Antibody Fv variants against the bacterial toxin Doc

An arginine on a helix of the bacterial toxin Doc lay where both chains of an antibody Fv converged, flanked by a valine and a phenylalanine.

Target sequence: MTEPRRLTSEEVRVAHERQLVRFGGPPGLRDENALESALARPVNRWRYEEADLASLAAAYAFGLARNHAFVDGNKRIAFVAMMLFLRLNGARFAPDQAQATAIILGLAAGEIDEAGLTRWIRDNWPA

Starting Fv: VH: EVQLVQSGAEVKKPGASVKVSCKASGYTFTNYIMHWVRQAPGQGLEWIGYINTKNGKTTYRRKFQGRVTMTADTSTSTVYMELSSLRSEDTAVYYCAREGHNGFLEYIEYWGQGTLVTVSS VL: DVQVTQSPSSLSASVGDRVTITCRSSQSNYRLRGLSSLSWYLHKPGKAPQLLIYEEFIRASGVPDRFSGSGSGTDFTLTISSLQPEDFATYYCQQMDAYSATFGQGTKVEIK

Predicted structure:
Amino acid sequence: MTEPRRLTSEEVRVAHERQLVRFGGPPGLRDENALESALARPVNRWRYEEADLASLAAAYAFGLARNHAFVDGNKRIAFVAMMLFLRLNGARFAPDQAQATAIILGLAAGEIDEAGLTRWIRDNWPA
Amino acid sequence: EVQLVQSGAEVKKPGASVKVSCKASGYTFTNYIMHWVRQAPGQGLEWIGYINTKNGKTTYRRKFQGRVTMTADTSTSTVYMELSSLRSEDTAVYYCAREGHNGFLEYIEYWGQGTLVTVSS
Amino acid sequence: DVQVTQSPSSLSASVGDRVTITCRSSQSNYRLRGLSSLSWYLHKPGKAPQLLIYEEFIRASGVPDRFSGSGSGTDFTLTISSLQPEDFATYYCQQMDAYSATFGQGTKVEIK
């Protein structure tokens, strides 16, 4: 019943900066409130709804992909934050990489909703 | 089929430079980061740096900063690594190596055959 | 600079043995938060290195089930559940982030 280990704003901002080192793109946090809102989403889900690690991870990815808090790299940080959250909480999530890419692109494009992402994480949950 | 084919062995004198090529085929060249790694005789693997083949951005291990230059030629799907001011301890097999899947996770998946560079007087 | 230390430097084993190789990083993957990953490679003389495990526990395509990875914090383990003749090689762990990709010094697995 213990709350899962949260991602902090600092951790997400550091992870985002490091993605830009590898892949380029303009730096910067475009909208601090959009980032705070994205990071609050999984916290609110845990506090007010039935939640598992998959649904909380999906909430991180959804908020970061859709809120566009950063100037660039929002899709990449959505995936990285989801994976980091799951790992920090002991989940051995190991999705097919091509499928994961397609899922994150579809999420960012509005083709896949948060519930769809949650189902995908559960369907690919380690045995 | 992913293939990384490197240029042939080289013998150089101390103080010279060497430029090793790595021709890629079987995938979209600009979608993947390329690393260079070396192994000196009797030693382990040593990472040198990487190049983003789409935009040419490089990151080098600090000990090689100032001596190494990596470039990419998208028209021939070829990366190059040039190491200058060679010393005898630069004698090694040099590998190009491609990152796995489109860069969301960080690991090296495919390796070239290696190029022996020998530095001797 | 991240430092990565493997243990042991070498070991002797027989076909069928369970083999465990450990890797310790001076910097926690947890501290580097989604930007660093730990991988394991196999290397035989005269051949290019081969990826075995990435993200601490994910087997690369075509890698047999006898290979498994685990870890927490700064300590990581590669396990070969039943050593086969083709498994005698040198094994490397690697910790990679946006700025660096540090290999351990290697563990040579030799026939007893």

All structures and binding outcomes described here were computed, and none was measured in a laboratory. Binder residues carry the prefix VH or VL, and unprefixed residues belong to Doc. Numbering runs sequentially along each chain rather than following an antibody scheme.

In the starting model, that arginine, Arg22, formed salt bridges with VH Glu99 and VH Glu106, while VH Phe104 rested against Arg76, Phe79 and Thr101. Each candidate was made from, and compared with, the best design so far, called the parent.

1. The framework swap VL Y54F underperformed the parent in silico and was dropped. The tyrosine had grazed Gln97, whereas phenylalanine made no lasting contact. The hydroxyl may have contributed at this polar edge, although so light a touch is thin evidence.

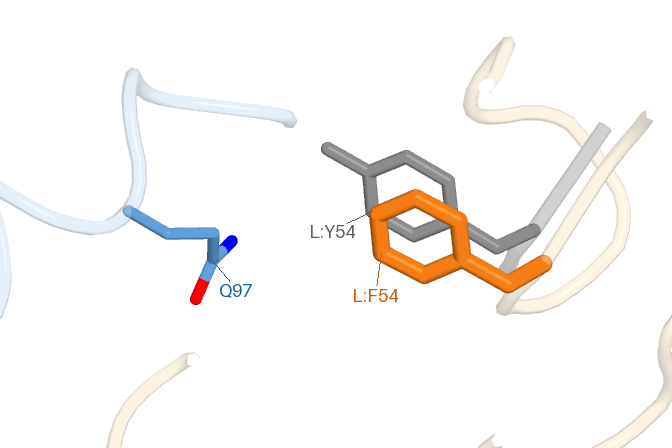
VL Y54F near Gln97, with the old side chain gray, the new one orange and the target's residues blue. Each close-up shows one of several predicted models, with close polar atoms joined by dashes; some don't hold up in repeat predictions, and the text doesn't count them.

2. With VH H101E and VH Y107I in CDR-H3, the candidate underperformed by a wide margin and was set aside. VH His101 had lain against Gln97 and Ala98, hydrogen-bonding to their backbone, and VH Tyr107 had brushed Gln97. The new Fv could not be placed reliably, so its contacts were unknown, and neither swap could be blamed alone.

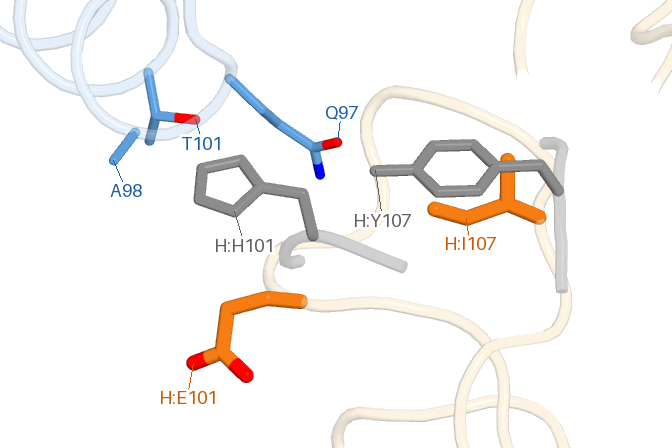
VH H101E and VH Y107I with Gln97, Ala98 and Thr101.

3. Pairing VL L32P in CDR-L1 with VL A98W in CDR-L3 gave a candidate that greatly underperformed, and the parent stood. VL Leu32 had only skimmed Arg18, but VL Ala98 had nestled against Arg18, Val21 and Arg22. No dependable binding geometry emerged. Tryptophan may have been too bulky against the helix, or proline may have distorted CDR-L1.

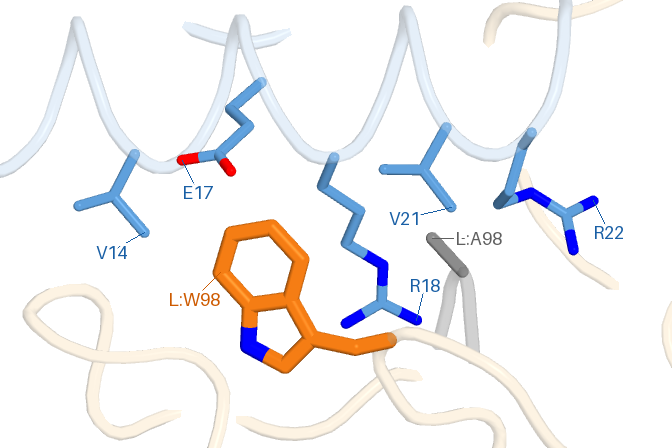
VL A98W with Val14, Glu17, Arg18, Val21 and Arg22.

4. VH E106P, in CDR-H3, far outperformed the parent in silico and was carried forward. Proline stayed against Arg22 but gave up the glutamate's salt bridge, and the Fv shifted on the target. VH Phe104 left Arg76 and Phe79 for Val80 and gained a backbone hydrogen bond to Gln19. VH Asn102 reached Gln97, while VH Ile33 lost Phe23. Because proline restricts the backbone, it may have favored a loop shape worth more than the ion pair.

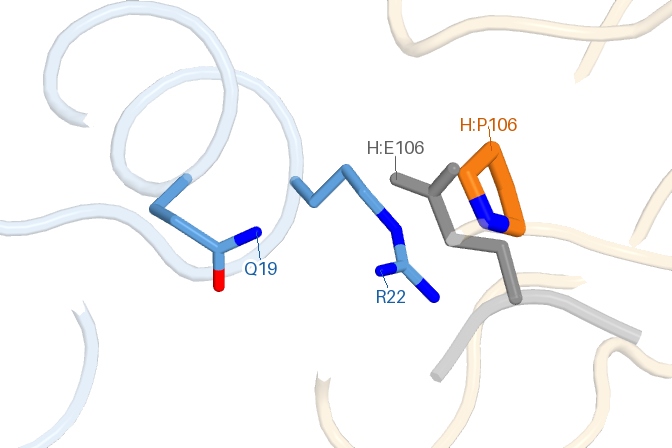
VH E106P beside Gln19 and Arg22.

5. The CDR-H3 swap VH G103Y performed about level with the parent and was not adopted. Glycine had made only glancing contact with Gln19, Phe79, Val80 and Gln97, whereas tyrosine lay against Arg76, Phe79, Thr101 and Ile104. Elsewhere, a salt bridge between VL Arg31 and Glu10 disappeared, perhaps offsetting the added packing.

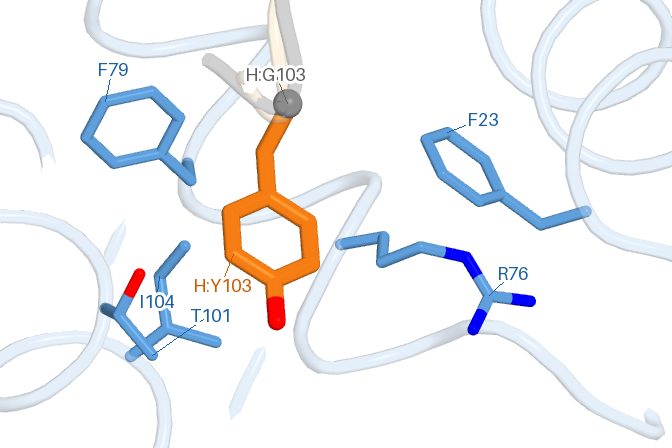
VH G103Y among Phe23, Arg76, Phe79, Thr101 and Ile104.

6. A candidate combining VH Y50P in CDR-H2 with VH G103Y outperformed the parent, and both swaps were kept. VH Tyr103 packed as in candidate 5, and VH Pro50 lost the old tyrosine's faint touch on Val21. VL Asp97 settled against Arg18, while VH Asn102 drew back from Gln97. Comparison with candidate 5 traced the gain to VH Y50P, at least alongside VH Tyr103. The proline had no stable target contact, so its effect was presumably indirect.

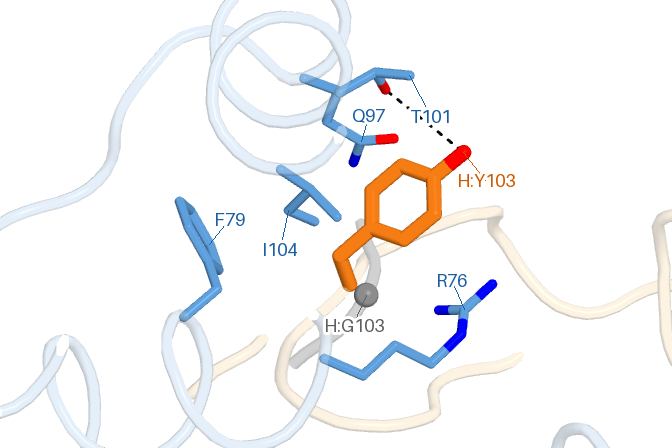
VH G103Y with Arg76, Phe79, Gln97, Thr101 and Ile104.

7. VH P106Y and the CDR-L1 swap VL R31H together underperformed severely, and neither was retained. In the parent, VH Pro106 had leaned on Arg22 and VL Arg31 on Glu11. The candidate's placement was too uncertain to assign contacts. Losing the proline's restraint would fit candidate 4, but removing a positive charge near Glu11 could also have mattered.

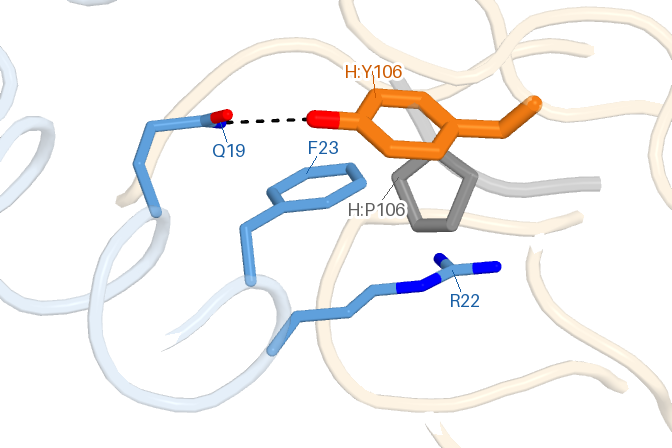
VH P106Y with Gln19, Arg22 and Phe23.

8. Swapping in VH Y103V and VL L35E made the candidate underperform heavily in silico, leaving the parent in place. Valine kept Phe79 and Ile104 and made a backbone hydrogen bond to Gln19, but lost Arg76 and Thr101. In CDR-L1, VL Leu35 had spanned Ala15, Arg18 and Leu84. Glutamate kept only Leu84 of these and paired with Arg87, which lost its salt bridge to VL Glu55. Reduced nonpolar coverage was a plausible cost of either swap.

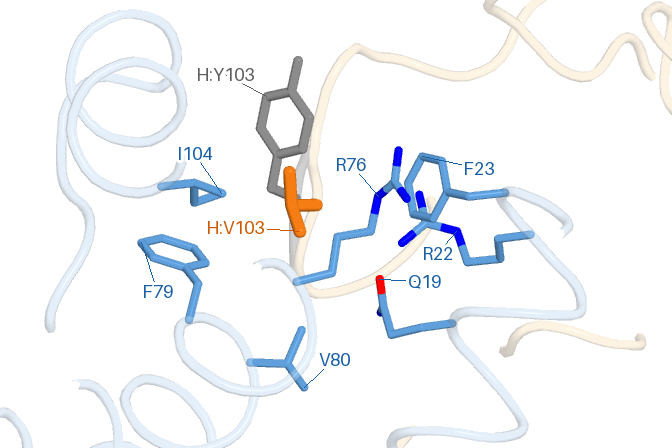
VH Y103V with Gln19, Arg76, Phe79, Ile104 and neighboring target residues.

9. VH P106E, a return to the starting residue, greatly underperformed and was rejected. Glutamate lay against Arg22 as proline had, and added salt bridges to Arg18 and Arg22. However, packing was lost between VL Tyr30 and Arg5, VL Arg31 and Glu11, and VL Asp97 and Arg18. Together with candidate 4, this suggested that loop shape counted for more than charge pairing at this position.

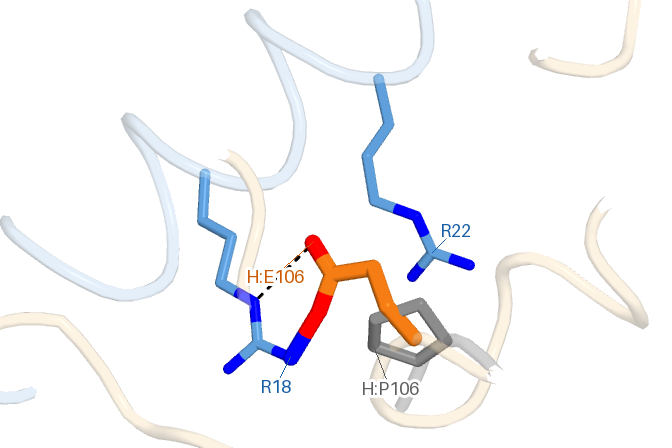
VH P106E beside Arg18 and Arg22.

10. The candidate bearing VL A98L underperformed, so alanine stayed. Leucine touched the same Arg18, Val21 and Arg22, but neighboring VL Asp97 no longer packed against Arg18. VH Tyr103 also lost Arg76, and VL Tyr30 lost Arg5. The larger side chain may have pushed the surfaces apart, a reading consistent with the tryptophan in candidate 3.

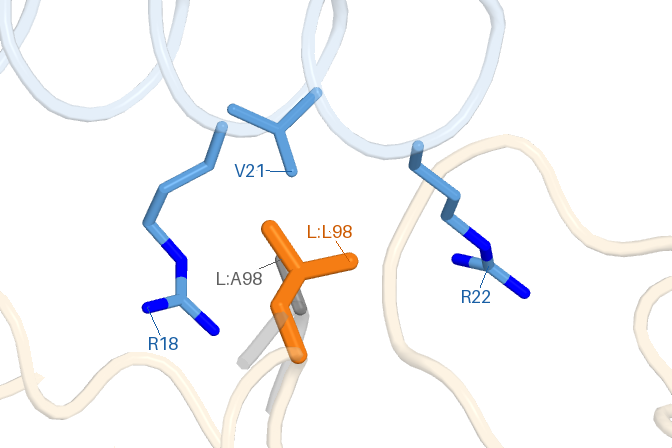
VL A98L with Arg18, Val21 and Arg22.

11. VH I33D in CDR-H1, together with VL L32Q, roughly matched the parent, which was retained. Aspartate reduced the isoleucine's packing against Arg22 to a light touch, and glutamine skimmed Arg18 as leucine had. VH Tyr103 exchanged Arg76 and Thr101 for Met83 and a hydrogen bond to the Pro95 backbone. VH Asn102 hydrogen-bonded to Gln97, and VL Tyr30 lost Arg5. Either both positions were tolerant or the changes cancelled.

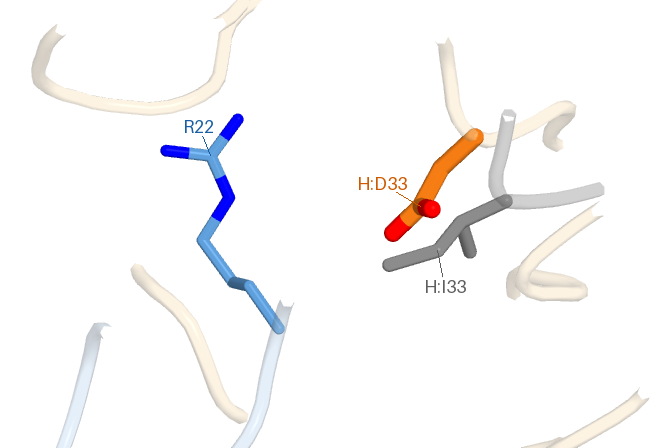
VH I33D beside Arg22.

12. With VL D97G in CDR-L3, the Fv underperformed in silico, and the swap was discarded. Aspartate had both packed against Arg18 and formed a salt bridge with it, whereas glycine held no persistent contact. VL Tyr30 traded Arg5 for a hydrogen bond to Arg87, and VL Arg31 lost its packing against Glu11. The missing ion pair was the simplest explanation, though glycine may also have loosened the loop.

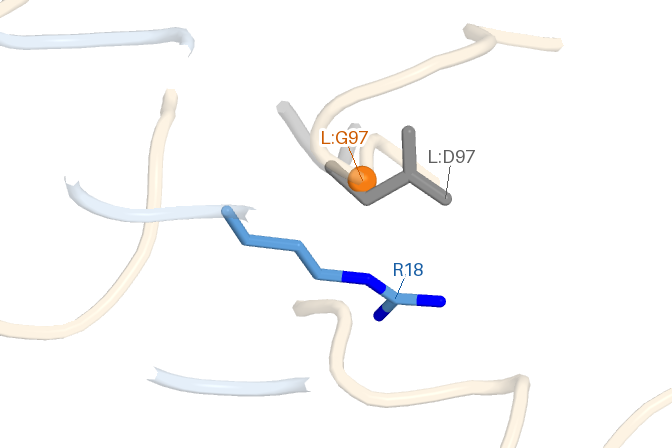
VL D97G beside Arg18.

13. The CDR-H3 pair VH N102Y and VH Y107N underperformed by a large margin and went no further. VH Asn102 had lightly touched Arg22, Phe23 and Gln97, and its replacement pressed against Phe23 and Arg76. VH Asn107 lost the tyrosine's hydrogen bond to Gln97. The Fv moved, and although VL Ser36 and VL Glu56 gained polar contacts with Arg87, VH Phe104 left Val80, Leu84 and Arg87 for Gln97. Drawing that ring off a largely nonpolar patch was probably costly, whichever swap caused it.

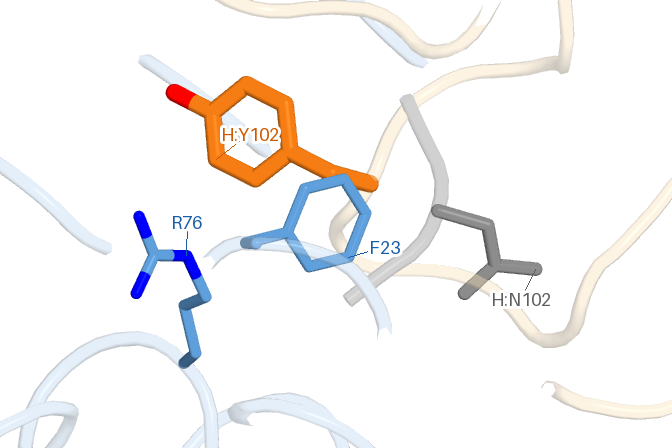
VH N102Y with Phe23 and Arg76, the old binder laid onto the new pose.

14. VL G34L, in CDR-L1, outperformed the parent in silico and was kept. Glycine had scarcely reached Leu84, whereas leucine lay across Leu84, Arg87 and Leu88 and made a backbone hydrogen bond to Arg87. VH Tyr32 gained Gln97, and VH Ile33 and VH Asn102 met Phe23. VH Tyr103 lost Arg76 and Thr101, and VL Leu35 lost its backbone hydrogen bond to Arg18. Covering the target's leucines with an aliphatic side chain plausibly outweighed those losses.

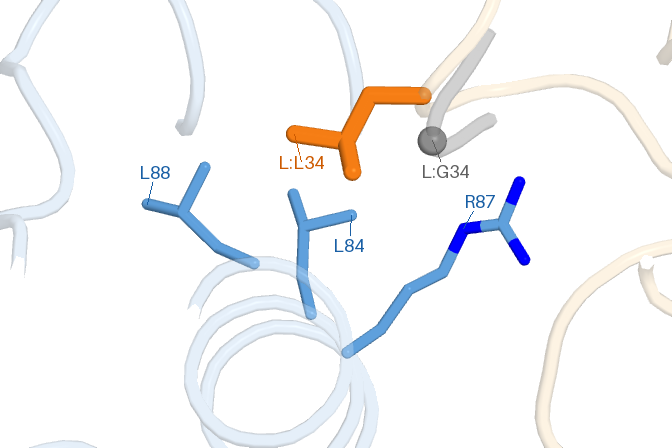
VL G34L with Leu84, Arg87 and Leu88.

Candidate 14 was the best overall. Carrying VH Y50P, VH G103Y, VH E106P and VL G34L, it far outperformed the starting Fv in silico, and its interface was predicted with confidence.

Final Fv: VH: EVQLVQSGAEVKKPGASVKVSCKASGYTFTNYIMHWVRQAPGQGLEWIGPINTKNGKTTYRRKFQGRVTMTADTSTSTVYMELSSLRSEDTAVYYCAREGHNYFLPYIEYWGQGTLVTVSS VL: DVQVTQSPSSLSASVGDRVTITCRSSQSNYRLRLLSSLSWYLHKPGKAPQLLIYEEFIRASGVPDRFSGSGSGTDFTLTISSLQPEDFATYYCQQMDAYSATFGQGTKVEIK

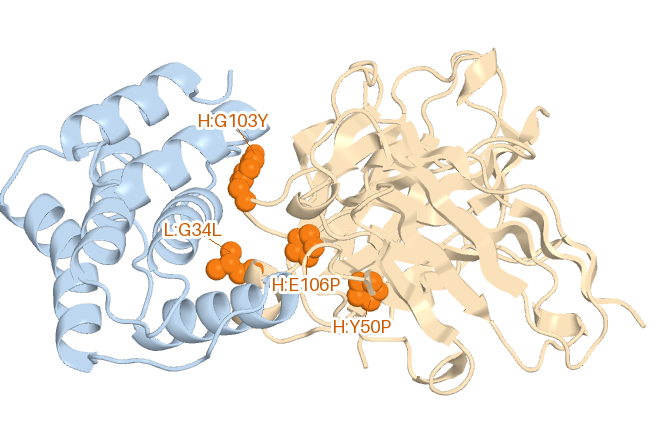
The whole final complex, with Doc pale blue, the Fv pale orange and the side chains that differ from the start as orange spheres.

The predictions favored a binder that covered Doc's nonpolar helical surface and paired its arginines from particular positions. In the final model, VH Glu99 met Arg22, VL Asp97 met Arg18, and VL Glu55 and VL Glu56 met Arg87, though only the aspartate was tested by a swap. Aromatic VH Tyr103 and VH Phe104 covered Phe79, Val80 and Met83, while VL Leu34 and VL Leu35 extended the coverage over Val14, Ala15, Leu84 and Leu88.

Beside Arg22, the models preferred proline at VH 106 and a small side chain at VL 98. They also favored proline at VH 50 in the company of VH Tyr103, and tyrosine over phenylalanine at VL 54. They disfavored bulk at VL 98, glycine at VL 97 and glutamate at VH 106, despite its salt bridges. On the weaker evidence of paired swaps, they argued against acids at VH 101 or VL 35, against replacing VH Tyr107, and against changes that pulled VH Phe104 from its nonpolar patch.